Residue replacements in a minibinder against an RNA-binding protein

The target, an RNA-binding protein or one domain of it: MDDKIEKVRVDKWLWWTRFYKTRSLSAKMISSGVVRLNSRRVRKPSAEITIDDVLTLRHGKVVRVIKVLSLEEGRKSYDKAKKMYEDIEQIK

The starting design, a helical minibinder of 91 residues: HEEYSEEELDRMQDLVTDAVAALVFVLGGDYEALREIFREARKMSLRDSLEYLAEVLRELLENYGDEMSEEKRRHAEEVYEKVRRFLEENQ

The predicted pose of the binder on its target:
């Protein structure tokens, strides 16, 4: 039984969930300051996230509010990626 | 046809992102309230939505500020002031 709090790097997670096409791009975008983790801007790609964290990210021309639901490793298909988070709303 | 420069639009987008993140923080998991706020903001221009989000944040600070942790309150105030400064400078 898993009773530890699992954490993963935010740059990996955003790549796994298809928010960014490559892990390298994910890291670059985080460093540029487009991501907030639980309200605070995050610039370190190595920053860790866990289940129920909320990411607010500037993604293209919209702002997305994302609740983390799964930390399952690996770049997912589109349909599987959508199950790893709850997309609360988009603001253009 | 936008009347703002690309730099001004980029700045407004960044500020909207800050305002949204602050509202999520202040309202916590009240996602119904958040969706309602965001639904209304989506109907507006970028500038009007920024002003709207700041007004909501200010109202929450005034009505529920005593219930916020000091860190939460100060962060929300910082974001509000940053947005207001931009709006006043770019009337």
């Amino acid at each position: 039984m898993d009773d530890k709090i699992e954490k993963v790097r935010v740059d990996k997670w955003l790549w796994w969930t298809r928010f960014y096409k490559t892990r390298s791009l994910s890291a670059k975008m985080i460093s540029s300051g487009v991501v907030r983790l639980n309200s605070r801007r995050v610039r370190k790609p190595s920053a860790e996230i866990t289940i129920d964290d909320v990411l607010t990210l500037r993604h293209g021309k919209v702002v997305r509010v994302i609740k983390v639901l799964s930390l399952e490793e690996g770049r997912k298909s589109y349909d599987k990626a959508k199950k790893m988070y709850e997309d609360i709303e988009q603001i253009k | 046809h936008e009347e703002y420069s690309e730099e001004e639009l980029d700045r407004m987008q960044d500020l909207v992102t800050d305002a949204v993140a602050a509202l999520v923080f202040v309202l916590g998991g009240d996602y119904e309230a958040l969706r309602e706020i965001f639904r209304e903001a989506r109907k507006m221009s970028l500038r009007d939505s920024l002003e709207y989000l700041a007004e909501v944040l200010r109202e929450l600070l005034e009505n529920y500020g005593d219930e916020m942790s000091e860190e939460k309150r100060r962060h929300a105030e910082e974001v509000y002031e940053k947005v207001r400064r931009f709006l006043e400078e770019n009337q």

The site spanned the target's strands and neighboring loops. Binder helix 1 lay against the target's basic Arg36, Arg41 and Arg58 and a largely nonpolar surface of Val54, Thr56, Val63 and Val65. Helix 2 met the target strand running from Glu86 to Ile91, while helix 4 reached target Ser39 and Arg40 in a loop. All structures and binding effects described here were computed, not measured. Each mutant was made from, and compared with, the current lead, initially the starting design.

1. With threonine 17 to valine and histidine 75 to glutamate, the predicted binding outlook was negative. Binder Thr17, in helix 1, had rested against target Arg36 and Val63, while His75, in helix 4, had hydrogen-bonded to target Ser39 and Arg40. The mutant could not be placed reliably on the target, so the cause remained unclear.

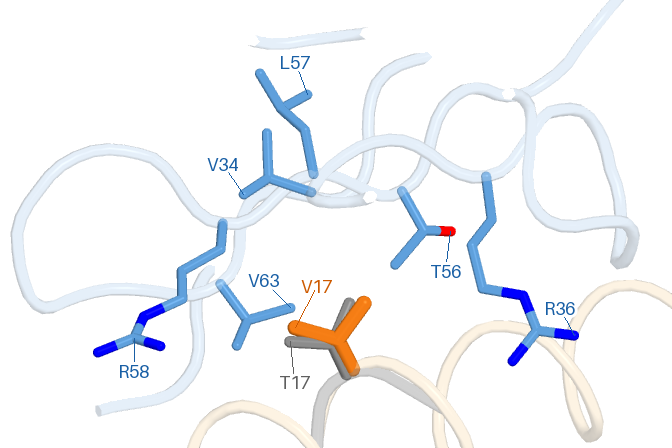
Threonine 17 to valine, with the old side chain gray, the new one orange, and target residues including Arg36 and Val63 blue. Each close-up shows one of several predicted models, with close polar atoms joined by dashes; the text follows the consensus of the predictions, so the two can differ.

2. Changing glutamine 13 to aspartate, aspartate 18 to glutamate and histidine 75 to glutamate was predicted to weaken binding. In binder helix 1, Gln13 had leaned on target Arg58, and Asp18 had formed salt bridges with target Arg36 and Arg41. No dependable complex emerged, suggesting that extra negative charge alone did not satisfy this basic surface.

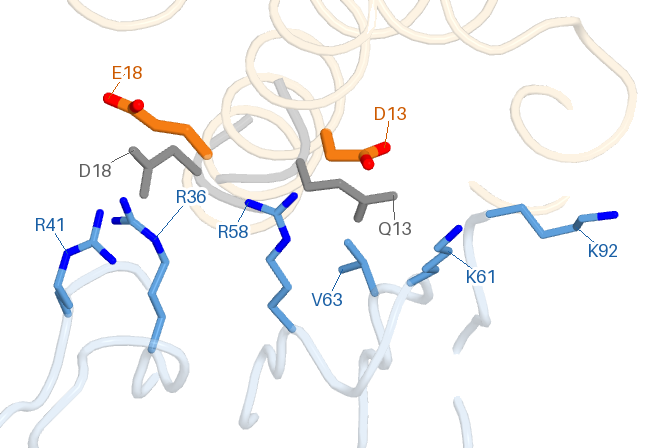
Glutamine 13 to aspartate and aspartate 18 to glutamate, near target Arg36, Arg41 and Arg58.

3. For aspartate 18 to glutamine, the computed change in binding was a decrease. A neutral amide can hydrogen-bond but cannot reproduce salt bridges to target Arg36 and Arg41. Although the mutant's position was uncertain, this single replacement implied that aspartate's charge, short reach or both mattered.

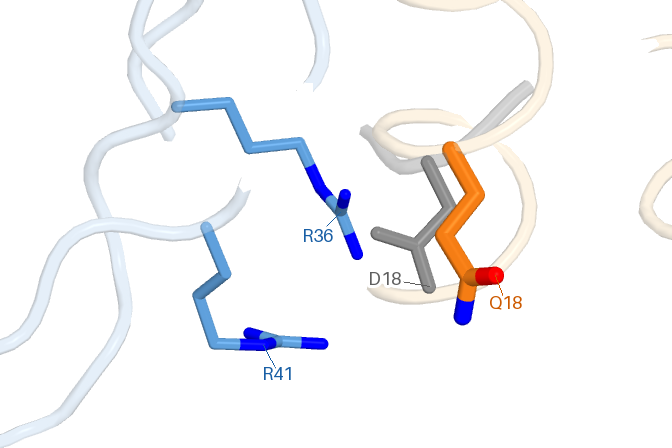
Aspartate 18 to glutamine, beside target Arg36 and Arg41.

4. The mutant with valine 20 to alanine and phenylalanine 38 to leucine appeared higher in predicted affinity and became the current lead. Binder Val20 had packed against target Thr56, Val63 and Ile91, whereas alanine only grazed the surface. In helix 2, Leu38 kept phenylalanine's contacts with target Glu89 and Ile91 and added Val65. Binder Val16 and Thr17 gained packing, though Val24 lost target Val65. Smaller side chains may have let the helices settle differently, but neither replacement was tested alone.

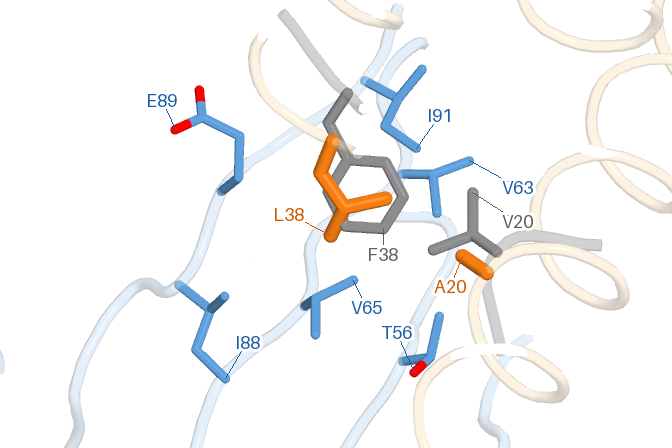
Valine 20 to alanine and phenylalanine 38 to leucine, with target Thr56, Val65, Glu89 and Ile91.

5. For alanine 21 to valine with arginine 39 to tyrosine, the modelled outlook was strongly negative. Binder Ala21 had nestled among target Arg36, Ser39 and Thr56, and binder Arg39 had paired with target Glu89. Crowding by the branched valine or loss of the salt bridge could have been responsible, but no trustworthy arrangement was found.

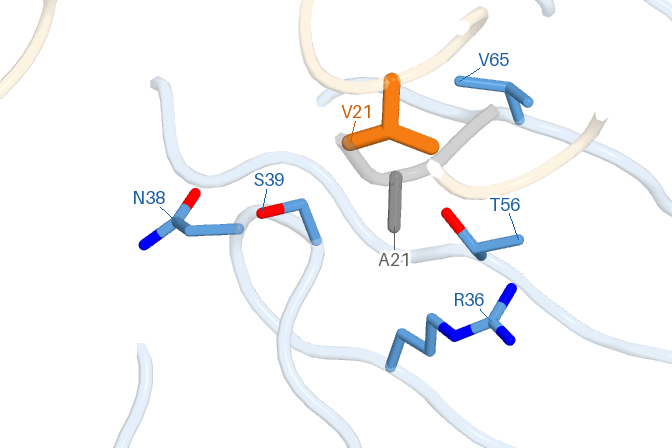
Alanine 21 to valine, among target Arg36, Ser39 and Thr56.

6. Together, glutamine 13 to valine, valine 16 to isoleucine and leucine 46 to lysine were predicted to strengthen binding. Val13 gave up glutamine's hydrogen bonds but still lay against target Arg58 and Lys61, whose long side chains offer nonpolar surface. Ile16 kept target Ile91 and lost Val63. In helix 3, where leucine had made no lasting contact, Lys46 hydrogen-bonded to the backbone of target Lys61 and Lys92, perhaps taking over that role from Gln13. All three were carried forward.

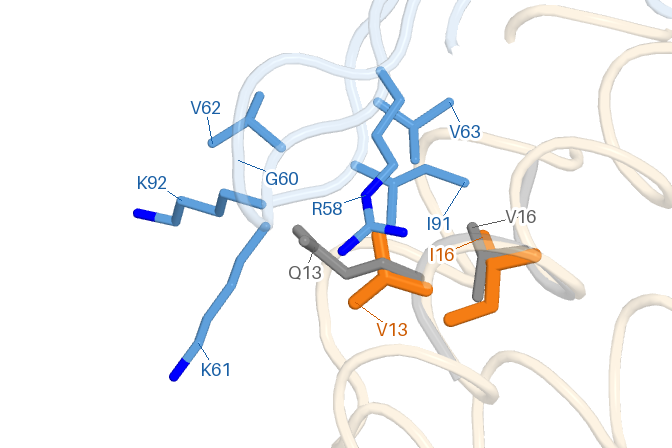
Glutamine 13 to valine and valine 16 to isoleucine, near target Arg58, Lys61 and Ile91.

7. The computed binding change for phenylalanine 25 to valine was a large increase. On helix 1, the ring had contacted only target Ser39, while valine met both Asn38 and Ser39. Binder Arg42 also gained contact with target Ile91. A compact side chain probably fitted this target loop better, and Val25 joined the current lead.

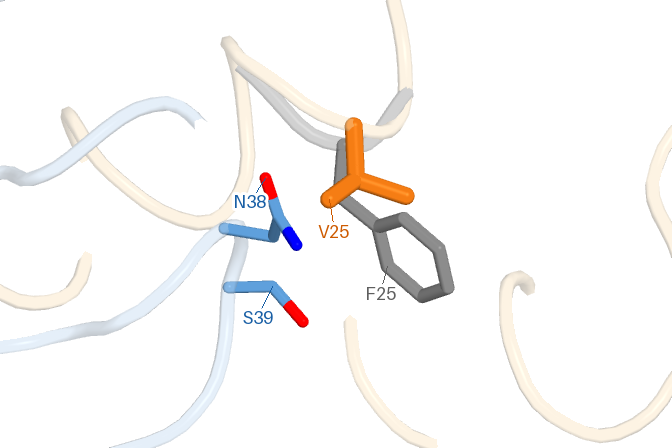
Phenylalanine 25 to valine, beside target Asn38 and Ser39.

8. With valine 13 to glutamine, valine 25 to phenylalanine and leucine 38 to phenylalanine, predicted affinity seemed far lower than the current lead's. Gln13 bonded to the backbone of target Lys61 and Phe38 reached target Ile91, but Phe25 lost target Asn38, and binder Asp10 lost its backbone hydrogen bond to target Arg58. The preceding mutant made Phe25 a likely contributor.

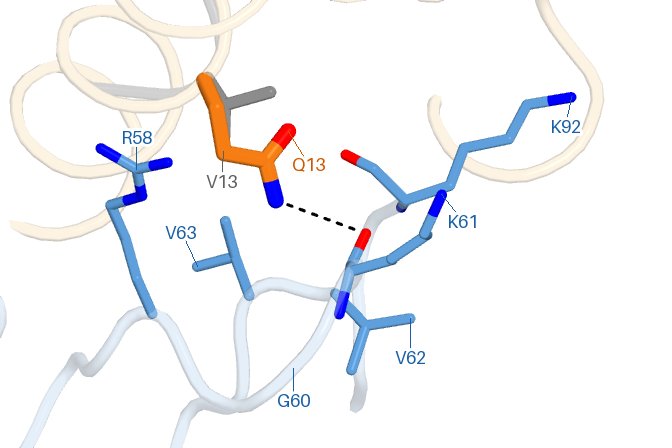
Valine 13 to glutamine, with target Arg58, Lys61 and Val63.

9. Aspartate 18 to glutamate with leucine 38 to phenylalanine had a strongly negative predicted outlook. Phe38 again added target Ile91, but Glu18 bridged only to target Arg36, abandoning Arg41. Binder Asp14 and Thr17 also lost their hold on target Arg36. Glutamate preserved the charge, yet its extra methylene apparently disturbed the surrounding network.

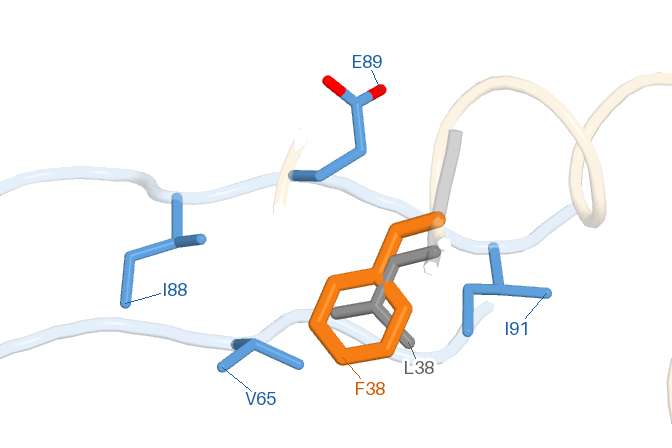
Leucine 38 to phenylalanine, near target Val65, Glu89 and Ile91.

10. Changing aspartate 10 to tyrosine and arginine 35 to histidine weakened modelled binding. In helix 1, Tyr10 merely rested on target Arg58, where aspartate had made a salt bridge and a backbone hydrogen bond. In helix 2, His35 hydrogen-bonded to target Glu89 and the Ile88 backbone but lacked arginine's bridge to target Glu86. Binder Arg39 also lost target Glu89, so reduced charge pairing was a plausible cause.

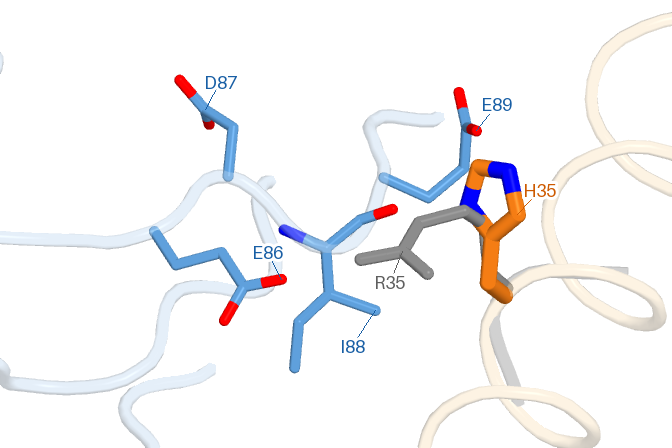
Arginine 35 to histidine, along target Glu86, Ile88 and Glu89.

11. For glutamate 8 to glutamine and leucine 9 to isoleucine, the predicted change in binding was an increase, and both entered the current lead. Early in binder helix 1, position 8 made no persistent target contact with either residue, and Ile9 touched target Lys61 as leucine had. The contacts did not explain the gain.

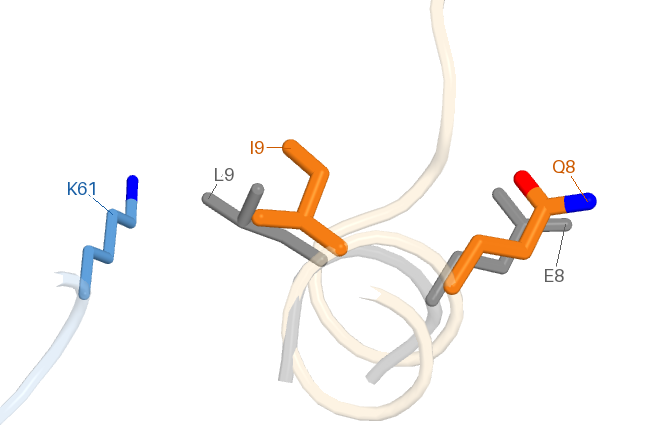
Glutamate 8 to glutamine and leucine 9 to isoleucine, with target Lys61.

12. The mutant carrying valine 13 to aspartate, aspartate 18 to glutamate and valine 25 to tyrosine appeared far lower in computed affinity. It altered the partners of target Arg58 and Lys61, Arg36 and Arg41, and Asn38 and Ser39 at once. With no reliable complex, the longer acid at 18 and the ring at 25 were suspects only by analogy with earlier mutants.

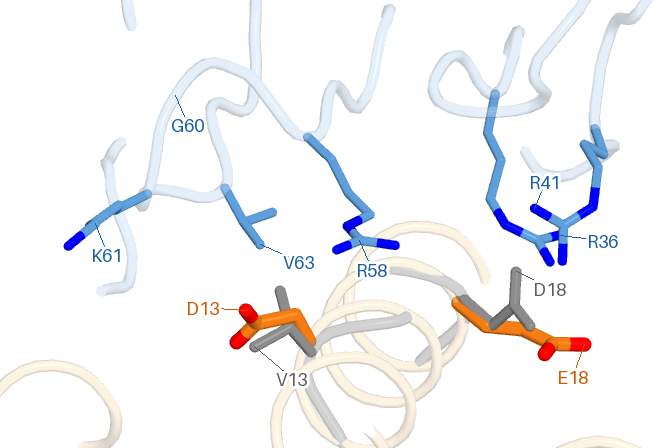
Valine 13 to aspartate and aspartate 18 to glutamate, near target Arg36, Arg41, Arg58 and Lys61.

13. With valine 13 to tyrosine, valine 25 to asparagine and tyrosine 31 to tryptophan, the expected binding outlook was strongly negative. Tyr13 gained a hydrogen bond to the backbone of target Lys61, while binder Lys46 lost its own. Asn25 no longer met target Asn38, and Trp31, in helix 2, kept target Val54 and Ile88 but lost Lys67. These losses may have outweighed the new contacts.

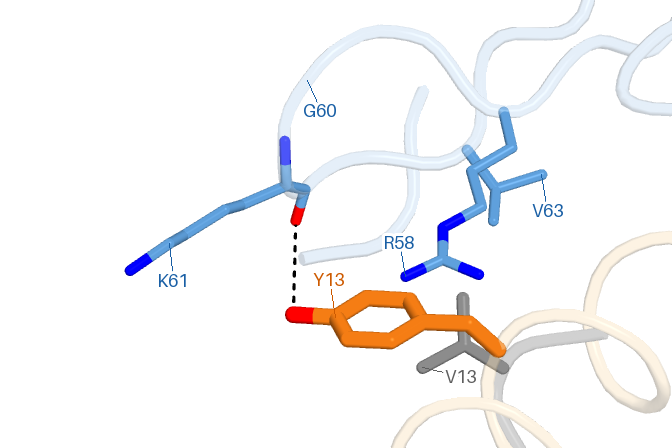
Valine 13 to tyrosine, beside target Arg58 and Lys61.

14. Aspartate 18 to glutamate and alanine 41 to valine were predicted to weaken binding greatly. Binder Val41, in helix 2, packed against target Ile91, which alanine had only brushed. However, Glu18 again lost target Arg41, and binder Asp14 and Thr17 again released target Arg36. The same disruption with a different companion replacement pointed toward glutamate.

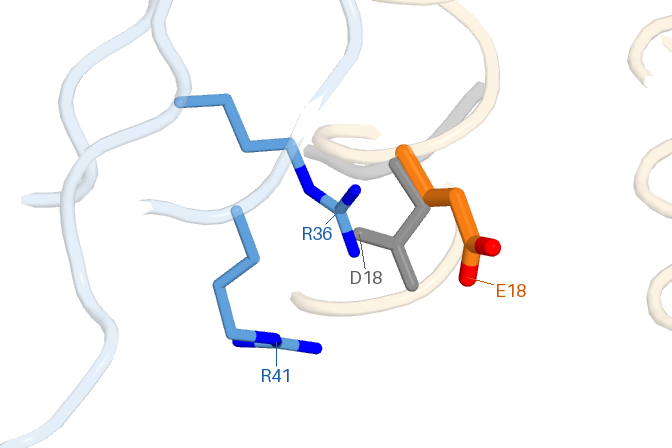
Aspartate 18 to glutamate, with target Arg36 and Arg41.

15. For glutamate 6 to aspartate, alanine 20 to leucine and arginine 42 to aspartate, the computed binding change was essentially none, and the current lead stayed. Asp6 lost a faint contact with target Lys61, while Leu20 reached target Val63 and Ile91. In helix 2, Asp42 traded a salt bridge with target Glu89 for contact with Ile91 and a hydrogen bond to the Lys92 backbone. Binder Ile16 and Ala21 lost some packing, so gains and losses possibly cancelled.

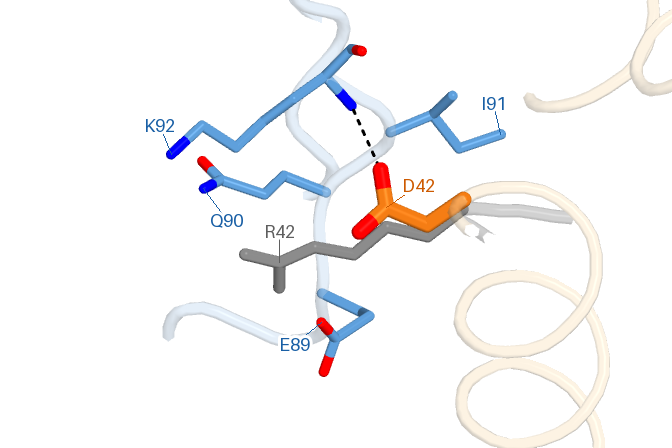
Arginine 42 to aspartate, near target Glu89, Ile91 and Lys92.

16. With aspartate 14 to asparagine, alanine 20 to serine and arginine 42 to lysine, modelled affinity seemed lower. Asn14, in helix 1, kept the backbone hydrogen bond to target Arg36 and bonded to Arg58, but forfeited salt bridges with target Arg36 and Arg41. Ser20 only skimmed the surface and Lys42 still paired with target Glu89, making the lost charge at 14 the likeliest cause.

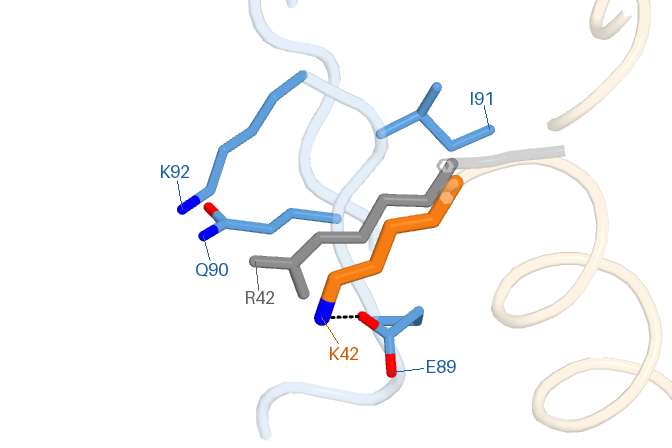
Arginine 42 to lysine, beside target Glu89, Gln90 and Lys92.

17. For valine 13 to glutamate, valine 25 to alanine and lysine 46 to leucine, the predicted outlook was strongly negative. Glu13 exchanged valine's packing for a salt bridge with target Arg58. Ala25 scarcely reached target Ser39, and Leu46 touched target Lys92 without lysine's hydrogen bonds. The new ion pair apparently could not compensate, though the individual effects were not separated.

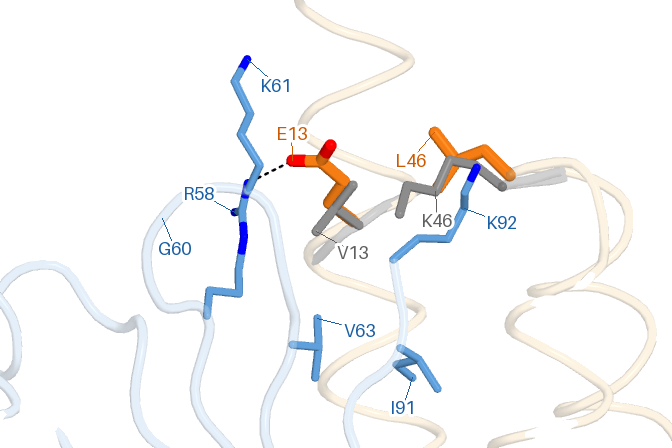
Valine 13 to glutamate and lysine 46 to leucine, with target Arg58, Lys61 and Lys92.

The best design was mutant 11, which also carried the replacements from mutants 4, 6 and 7 and was predicted to bind far better than the start, with a confidently modelled interface.

Its sequence: HEEYSEEQIDRMVDLITDAAAALVVVLGGDYEALREILREARKMSKRDSLEYLAEVLRELLENYGDEMSEEKRRHAEEVYEKVRRFLEENQ

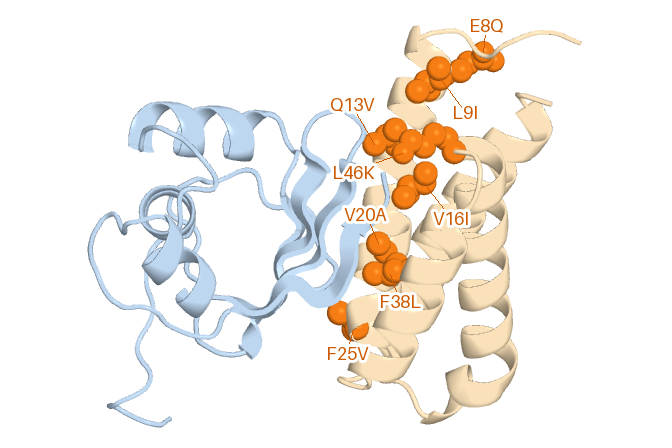
The final complex, with the target pale blue, the binder pale orange and side chains that differ from the start as orange spheres.

The predictions favored short acidic side chains along binder helix 1: Asp14 and Asp18 for target Arg36 and Arg41, and Asp10 for target Arg58. They also favored compact packing residues, most clearly Val25 against target Asn38 and Ser39. Binder Val13, Thr17, Ala21 and Leu38 fitted that pattern, although their evidence came from combined replacements. Binder Tyr31 covered target Val54, Lys67 and Ile88, while long basic side chains served the rest: binder Arg35, Arg39 and Arg42 for the target's Glu86 and Glu89, and Lys46 for its backbone. The predictions argued against lengthening or neutralizing Asp18 and placing a ring at binder position 25. Less directly, they discouraged removing the charge at 14, enlarging Ala21, or exchanging Val25 for a smaller or polar residue.